The starting design was an 85-residue minibinder that laid two helices against a Flavobacteriales methylated-DNA--[protein]-cysteine S-methyltransferase. All structures and outcomes here were computed, and none was confirmed by experiment.

Target: MEKALYKSPLGWIEICTSTNGVTHIHFIDAPSNPPKKTSPFLDLVVQQLDNYFIQQSKTFSFPLDPSGTDFQLEVWRMLHQIPHGTTLPYLKIAQKFGDIKKVRAIASAIAKNPILIAIPCHRVIGSDRSLVGYSGGLERKRKLLELEGFPKQNSLF

Starting binder: SPEEEFRELVEDHEEFHRQIEMILKFERKTFEEHVERAKSPEELEEVIREHIQFHETLEKITKKWLREFKEDAEAIRRGGKRRRR

Predicted starting complex, target first:
């Protein structure tokens, strides 16, 4: 298990890895004494996140190793397929899952996403286009969507 | 001891190789999937650009690790211990 810190435009990000891939990406408070240890895999992940934030890349090509229930893992795999610059309502995710009765359980799984940005839960919004929730905070969700073109499409005159 | 320090450096290099293999294996899979999904010359061009960017990143990473490997080996040779990481 290895960790790296990355100072993004939206705040400090902690990245955790296993031998199989990225296990966590989450926002943290500014560290007082950030560690300097890196690895080739952590360097790749940090560089790809930086490329995403500076809009030089729309995709990630590092393996993910999230832990969760079978249900959570299936939900997160569906989220992983939502393209950059696209959003879907929660109900549409439930329809793709094959059971619209599970929309609340799916929303709960989305909220527990351990790998922010790379598993793009920020691309799931309410049917009324409200943001609803985001574990990194709604302001960060709004900014991620803006970076991906959402308010540019809606806010231009 | 210097021998112990050099053996630890070799172990780090073995881990470097494992991580590079994992990175390459996964990127190859991602690239193949994106090529298969591309529906236009413009989409295929984007897939190729992303692939080039990946290799440019990998080149930076491998150059960094070669430099650090050389520095660690030299530090052990001169002072019997690796540099603190």
């Amino acid at each position: 298990m290895e960790k790296a810190l990355y100072k993004s435009p939206l705040g400090w990000i902690e990245i955790c890895t296993s031998t199989n891939g990225v296990t966590h990406i989450h926002f943290i408070d500014a560290p007082s004494n950030p560690p300097k240890k890196t690895s080739p895999f952590l360097d790749l992940v940090v560089q790809q996140l930086d490329n995403y934030f500076i809009q030089q890349s729309k995709t990630f090509s590092f393996p993910l190793d999230p832990s969760g229930t079978d249900f959570q893992l299936e939900v997160w795999r569906m989220l992983h397929q939502i393209p950059h610059g696209t959003t879907l309502p929660y109900l549409k995710i439930a329809q793709k899952f094959g059971d619209i009765k599970k929309v609340r359980a799916i929303a709960s799984a989305i909220a527990k996403n351990p790998i922010l940005i790379a598993i793009p839960c920020h691309r799931v919004i309410g049917s009324d286009r409200s943001l609803v929730g985001y574990s990194g905070g709604l302001e960060r969700k709004r900014k991620l969507l803006e970076l991906e073109g959402f308010p540019k499409q809606n806010s231009l005159f | 001891s210097p021998e112990e320090e050099f053996r630890e450096l070799v172990e780090d290099h073995e881990e470097f190789h494992r991580q590079i293999e994992m990175i390459l294996k996964f990127e190859r899979k991602t690239f193949e999937e994106h090529v298969e999904r591309a529906k236009s010359p413009e989409e295929l061009e984007e897939v190729i650009r992303e692939h080039i960017q990946f290799h440019e990143t990998l080149e930076k990473i491998t150059k960094k690790w070669l430099r650090e490997f050389k520095e660690d080996a030299e530090a052990i040779r001169r002072g019997g211990k690796r540099r603190r990481r």

The binder's Met22, Ile23, Phe26, Phe54, Ile61 and Trp65 covered a hydrophobic patch formed by target Pro40, Phe41, Leu44, Phe62 and Pro63. On one side, binder Arg18 and Gln19 hydrogen-bonded to the target and Lys64 paired with target Asp43. On the other, binder Arg49, Glu50 and Gln53 bonded to the backbone of the target's 56–58 loop.

## Mutant 1: position 50

The binder received tryptophan in place of Glu50, and predicted binding was essentially unchanged. Glutamate had hydrogen-bonded to target Ser57 and the Lys58 backbone, whereas tryptophan lay against target Lys58 and Thr59. Packing perhaps compensated for the lost bonds. The starting design remained the working design.

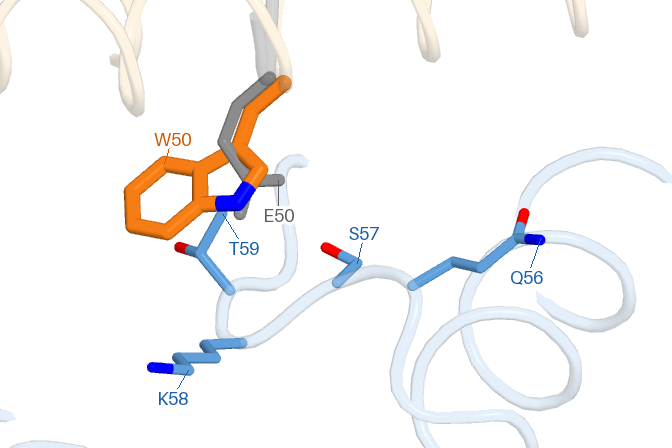
Tryptophan in place of Glu50 beside target Gln56 through Thr59, with the old side chain gray, the new one orange and target residues blue. Here and below, any dashes link polar atoms that lie close in one sampled model; a bond that most other predictions lack is treated as absent in the text.

## Mutant 2: positions 26, 54 and 61

Modeling suggested that, with tryptophan in place of Phe26 and serine in place of both Phe54 and Ile61, the binder lost much of its affinity. No reliable pose emerged. The serines removed hydrophobic cover from target Leu44, a plausible cause, although the bulkier tryptophan may also have contributed.

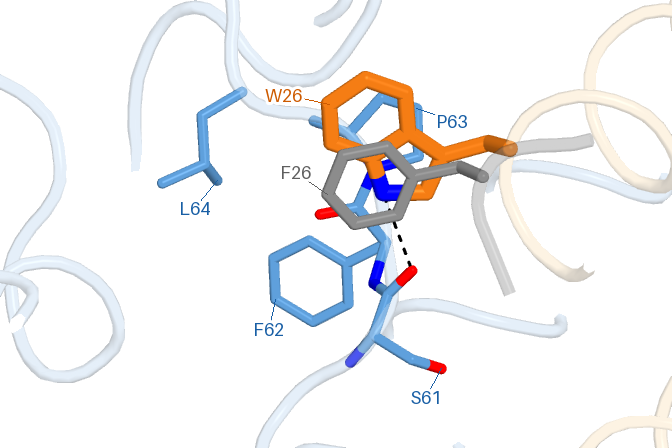
Tryptophan in place of Phe26, with target Ser61, Phe62, Pro63 and Leu64.

## Mutant 3: positions 22, 26 and 49

This mutant carried phenylalanine in place of Met22, valine in place of Phe26 and tyrosine in place of Arg49. Its predicted grip loosened. Position 22 lost target Phe41, and the short valine reached target Pro63 but no longer Ser61 or Phe62. Tyrosine kept the bond to the target's Gln56 backbone, so thinner hydrophobic packing seemed the likelier explanation.

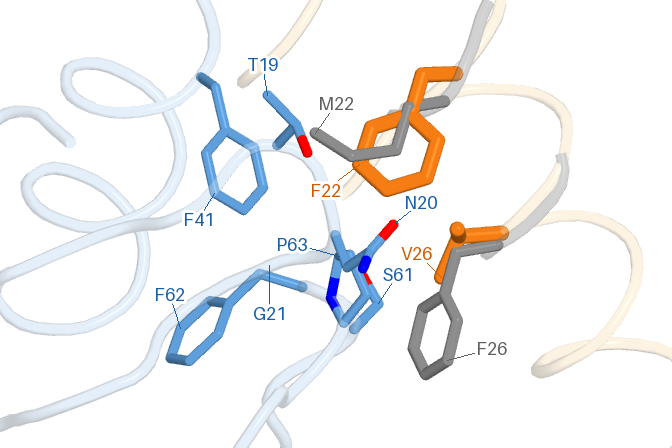
Phenylalanine in place of Met22 and valine in place of Phe26, near target Asn20, Phe41, Phe62 and Pro63.

## Mutant 4: positions 18, 19 and 50

Histidine in place of Arg18, lysine in place of Gln19 and threonine in place of Glu50 together made a far looser predicted binder. The model could not place it confidently. All the original residues had hydrogen-bonded to target backbone, so polar anchors on both sides were probably disturbed at once.

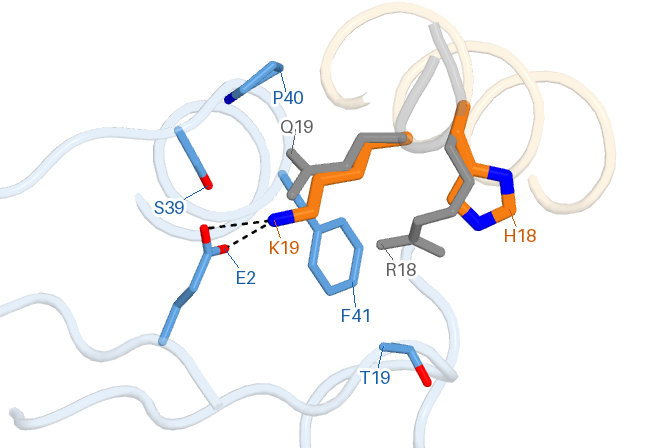
Histidine in place of Arg18 and lysine in place of Gln19, near target Glu2, Thr19 and Ser39 through Phe41.

## Mutant 5: position 19

With methionine in place of Gln19, the predicted outcome was a decline in binding. Glutamine had hydrogen-bonded to target Glu2, Ser39 and the Phe41 backbone, while methionine merely rested on Ser39 and Pro40. Since the side chains are similar in size, the polar amide was probably what mattered.

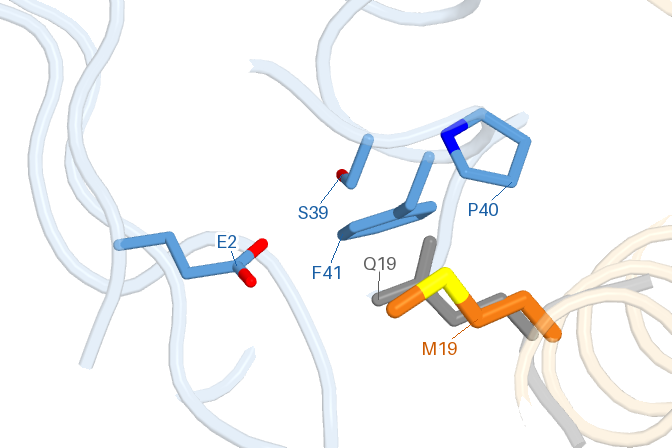
Methionine in place of Gln19, with target Glu2, Ser39, Pro40 and Phe41.

## Mutant 6: position 57

Modeling suggested that isoleucine in place of Thr57 gained the binder affinity. Threonine had touched only target Gln47, and isoleucine reached Leu44 as well. Exchanging a hydroxyl for a longer hydrocarbon branch apparently extended the hydrophobic seal around that leucine. This became the working design.

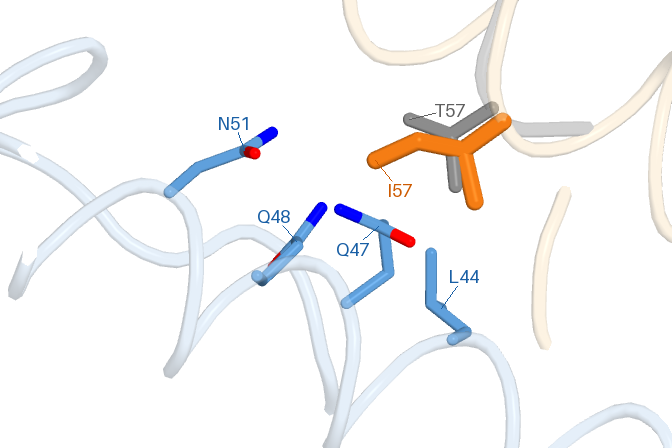
Isoleucine in place of Thr57, with target Leu44, Gln47, Gln48 and Asn51.

## Mutant 7: positions 23, 27 and 46

The binder was given threonine in place of Ile23, glutamine in place of Glu27 and valine in place of Glu46. Its modeled hold weakened greatly. Isoleucine had covered target Pro40, Phe41 and Leu44, but threonine kept only Leu44. Both glutamates had been marginal contacts, making the smaller, polar residue at central position 23 the main suspect.

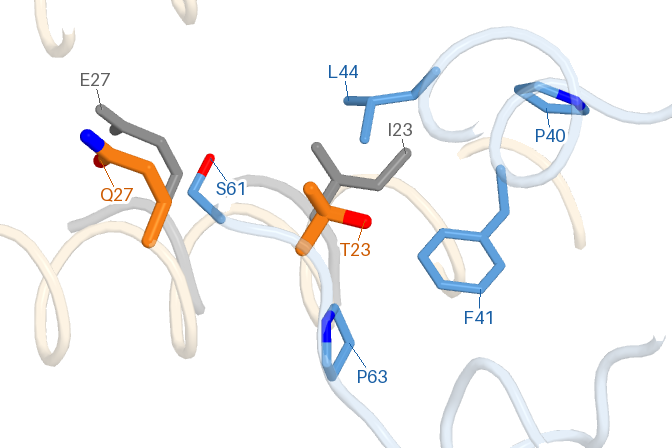
Threonine in place of Ile23 and glutamine in place of Glu27, near target Pro40, Phe41, Leu44, Ser61 and Pro63.

## Mutant 8: positions 34 and 54

Tyrosine in place of both His34 and Phe54 gave a looser predicted binder than the working design. Position 34 lost target Thr59, while Tyr54 kept target Leu44 and added Ser61. Binder Thr30 and Glu50 also lost packing, so the larger rings may have shifted this end of the interface.

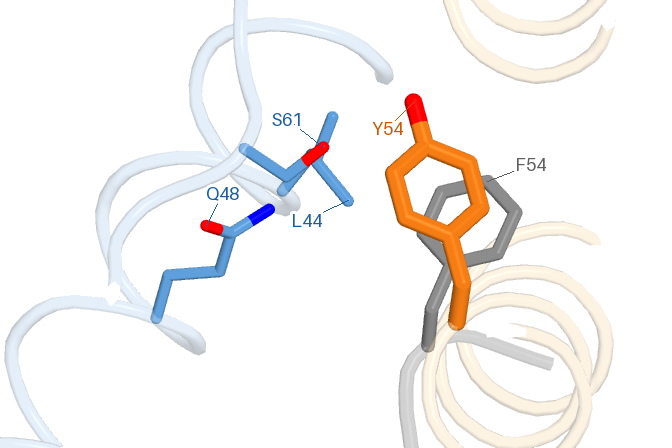
Tyrosine in place of Phe54, with target Leu44, Gln48 and Ser61.

## Mutant 9: positions 49 and 57

The substitutions were glutamine in place of Arg49 and threonine in place of Ile57, and predicted binding declined. The shorter glutamine lost the bond to the target's Gln56 backbone, and threonine gave up target Leu44. That agreed with mutant 6, though the two losses could not be separated.

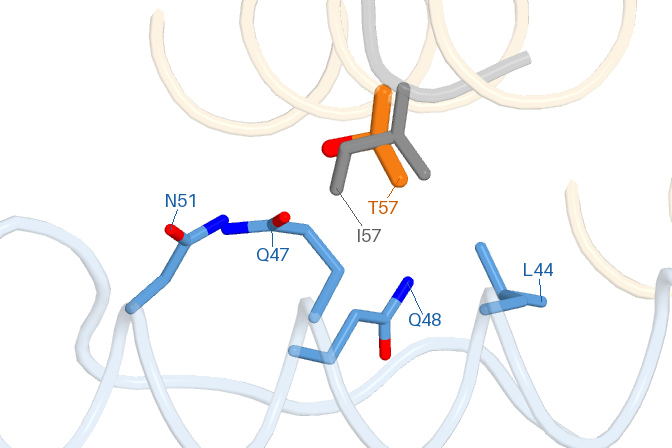
Threonine in place of Ile57, with target Leu44, Gln47, Gln48 and Asn51.

## Mutant 10: positions 23, 26 and 51

Modeling suggested that, with methionine in place of Ile23, tyrosine in place of Phe26 and asparagine in place of His51, the binder retained its affinity. Methionine and tyrosine covered the same target residues as their predecessors, and binder position 51 stayed off the interface. The working design was kept.

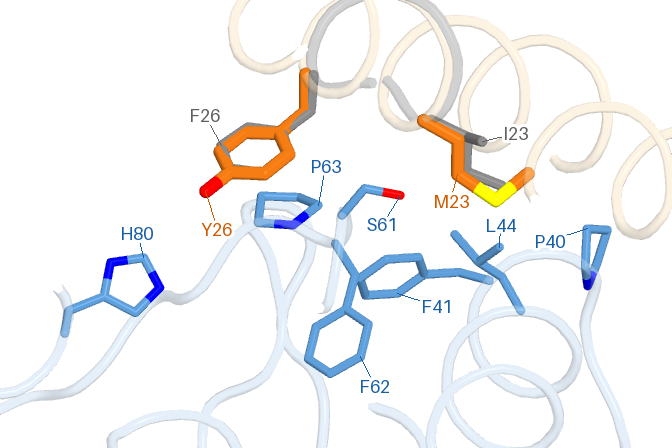
Methionine in place of Ile23 and tyrosine in place of Phe26, near target Phe41, Leu44, Phe62 and Pro63.

## Mutant 11: position 26

Tyrosine in place of Phe26, taken alone, left the predicted grip about as it was. Either ring lay across target Ser61, Phe62 and Pro63, so the hydroxyl seemed to be tolerated without adding anything.

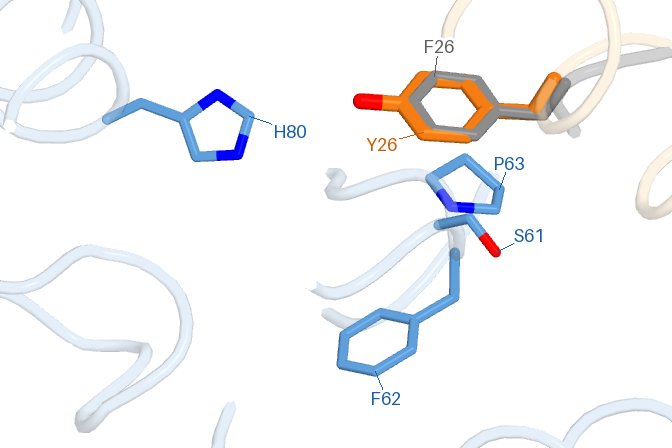
Tyrosine in place of Phe26, with target Ser61, Phe62, Pro63 and His80.

## Mutant 12: position 34

With lysine in place of His34, the mutant was predicted to bind about as tightly as the working design. Lysine only grazed target Thr59, and binder Thr30 slipped off target Ser61. These outlying contacts apparently contributed little.

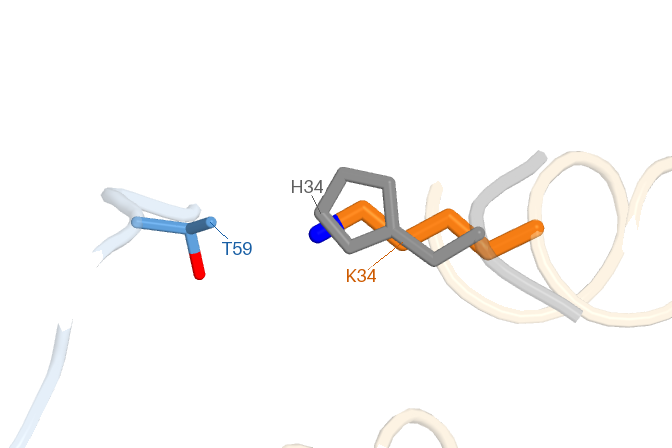
Lysine in place of His34, beside target Thr59.

## Mutant 13: positions 23, 26 and 53

The binder received methionine in place of both Ile23 and Gln53, plus tyrosine in place of Phe26. Predicted binding improved. Met53 traded a bond to the target's Gln56 backbone for packing against target Asn51 and Gln56, and binder Glu50 regained target Ser57. The other two substitutions kept their contacts and had been neutral in mutant 10, which pointed to Met53, although that comparison also differed at position 51. All three entered the working design.

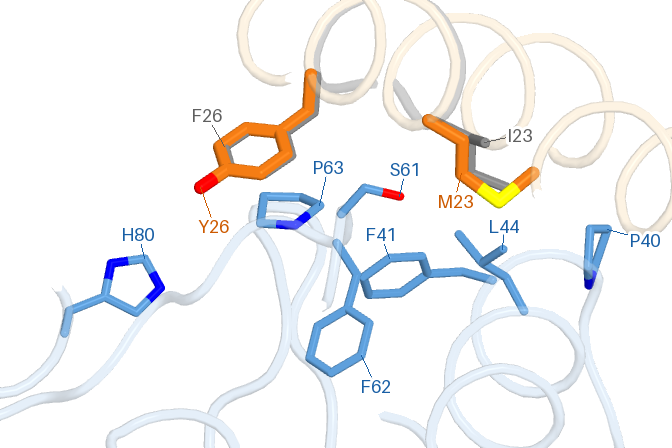
Methionine in place of Ile23 and tyrosine in place of Phe26, near target Pro40, Phe41, Leu44 and Ser61 through Pro63.

## Mutant 14: positions 18, 19 and 26

Modeling suggested a large loss of affinity with tyrosine in place of Arg18, arginine in place of Gln19 and phenylalanine in place of Tyr26. No dependable pose was found. The two rings at position 26 had been interchangeable, so suspicion fell on positions 18 and 19, which had bonded to the backbone of target Thr19 and Phe41.

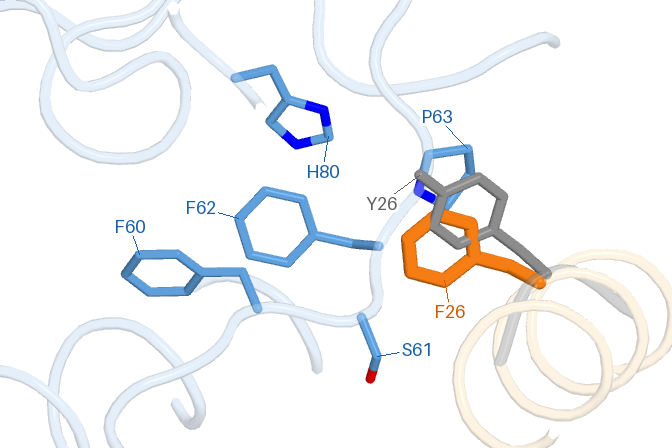
Phenylalanine in place of Tyr26, laid onto the earlier design's pose, with target Phe60 through Pro63 and His80.

## Mutant 15: positions 19, 37 and 53

This mutant had histidine in place of Gln19, tyrosine in place of Arg37 and asparagine in place of Met53. Its predicted hold loosened. Histidine preserved the bond to the target's Phe41 backbone, but binder Arg18 lost target Thr19. Tyr37 made no lasting contact, and Asn53 exchanged methionine's packing for a bond to the target's Gln56 backbone, possibly undoing the earlier gain.

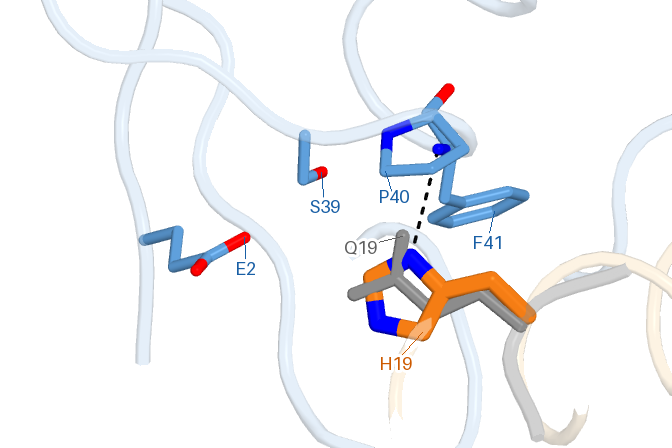
Histidine in place of Gln19, with target Glu2, Ser39, Pro40 and Phe41.

## Mutant 16: position 84

Glycine in place of Arg84 gave a binder about as tight as the working design in the prediction. Neither residue, out in the binder's tail, engaged the target steadily.

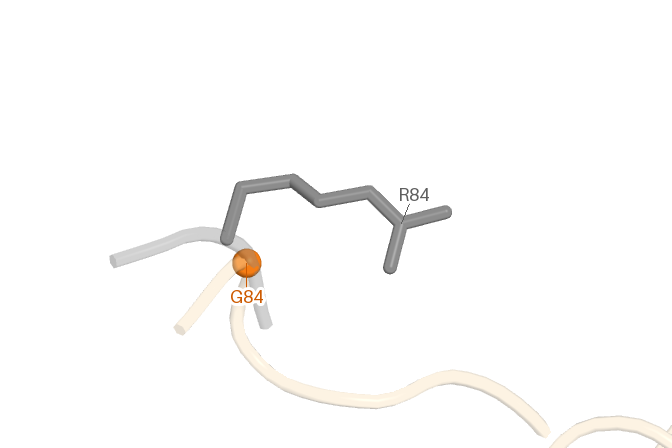
Glycine in place of Arg84, with no target residue close enough to draw.

## Mutant 17: positions 30 and 68

With valine in place of Thr30 and tyrosine in place of Glu68, the predicted outcome was an improvement. Valine sat on target Ser61 as threonine had, position 68 stayed clear of the target, and binder Lys64 lost its bond to target Thr38. The contacts did not explain the gain, and neither substitution was tested alone. Both joined the working design.

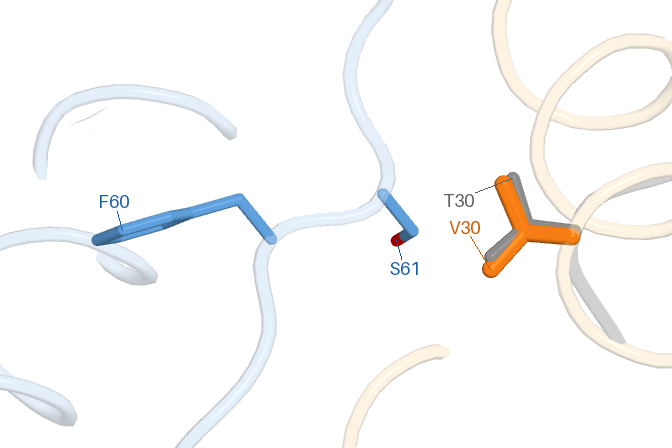
Valine in place of Thr30, with target Phe60 and Ser61.

## Mutant 18: positions 18 and 50

Modeling suggested that tyrosine in place of both Arg18 and Glu50 cost the binder much of its affinity. Tyr18 kept its contacts with target Thr19. Tyr50 kept the bond to the target's Lys58 backbone but lost those to Ser57 and Thr59. Tryptophan had been tolerated there earlier, so those losses were an incomplete explanation, and removing either charge may have mattered.

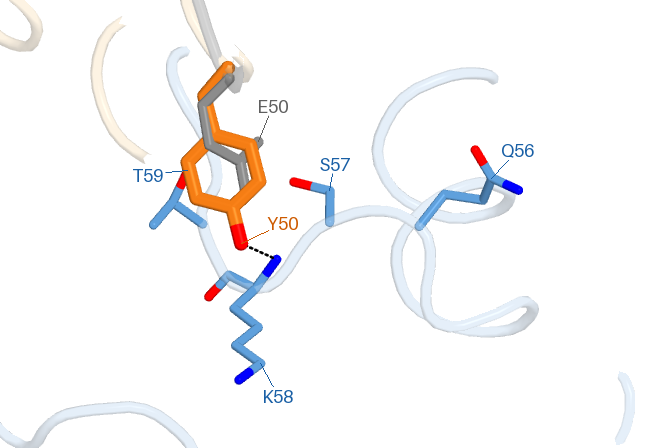
Tyrosine in place of Glu50, with target Gln56, Ser57, Lys58 and Thr59.

## What the target wanted

Mutant 17 was the best design overall, with a confidently modeled interface and far better predicted binding than the start. It carried Met23, Tyr26, Val30, Met53, Ile57 and Tyr68.

Final binder: SPEEEFRELVEDHEEFHRQIEMMLKYERKVFEEHVERAKSPEELEEVIREHIMFHEILEKITKKWLRYFKEDAEAIRRGGKRRRR

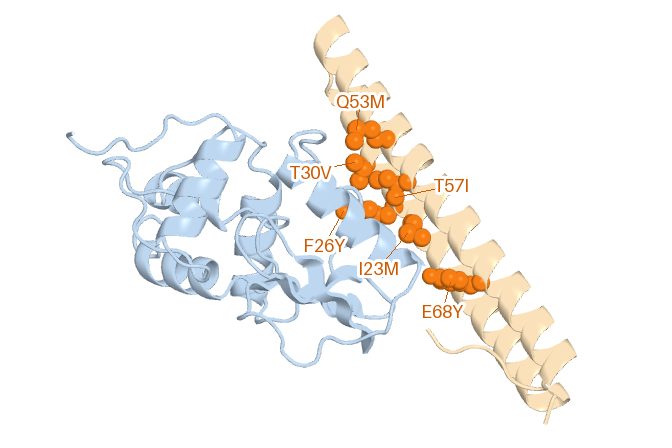
The final complex, with the target pale blue, the binder pale orange and the substituted side chains as orange spheres.

The predictions favored full hydrophobic coverage of target Pro40, Phe41, Leu44 and Pro63. In the binder, that meant methionine at 22, isoleucine or methionine at 23, phenylalanine or tyrosine at 26 and isoleucine at 57, supported by Phe54, Ile61 and Trp65. Methionine at 53 appeared to extend the packing to target Asn51 and Gln56.

Around that core, they favored binder Gln19 bonding to target backbone. The best design also kept binder Arg18, Arg49 and Glu50 as polar anchors and Lys64 opposite target Asp43, though their individual worth was less certain.

The changes to avoid, by these predictions, were small or polar residues in the hydrophobic core and loss of the amide at 19. Every mutant that replaced Arg18 also fared far worse, although always alongside other substitutions.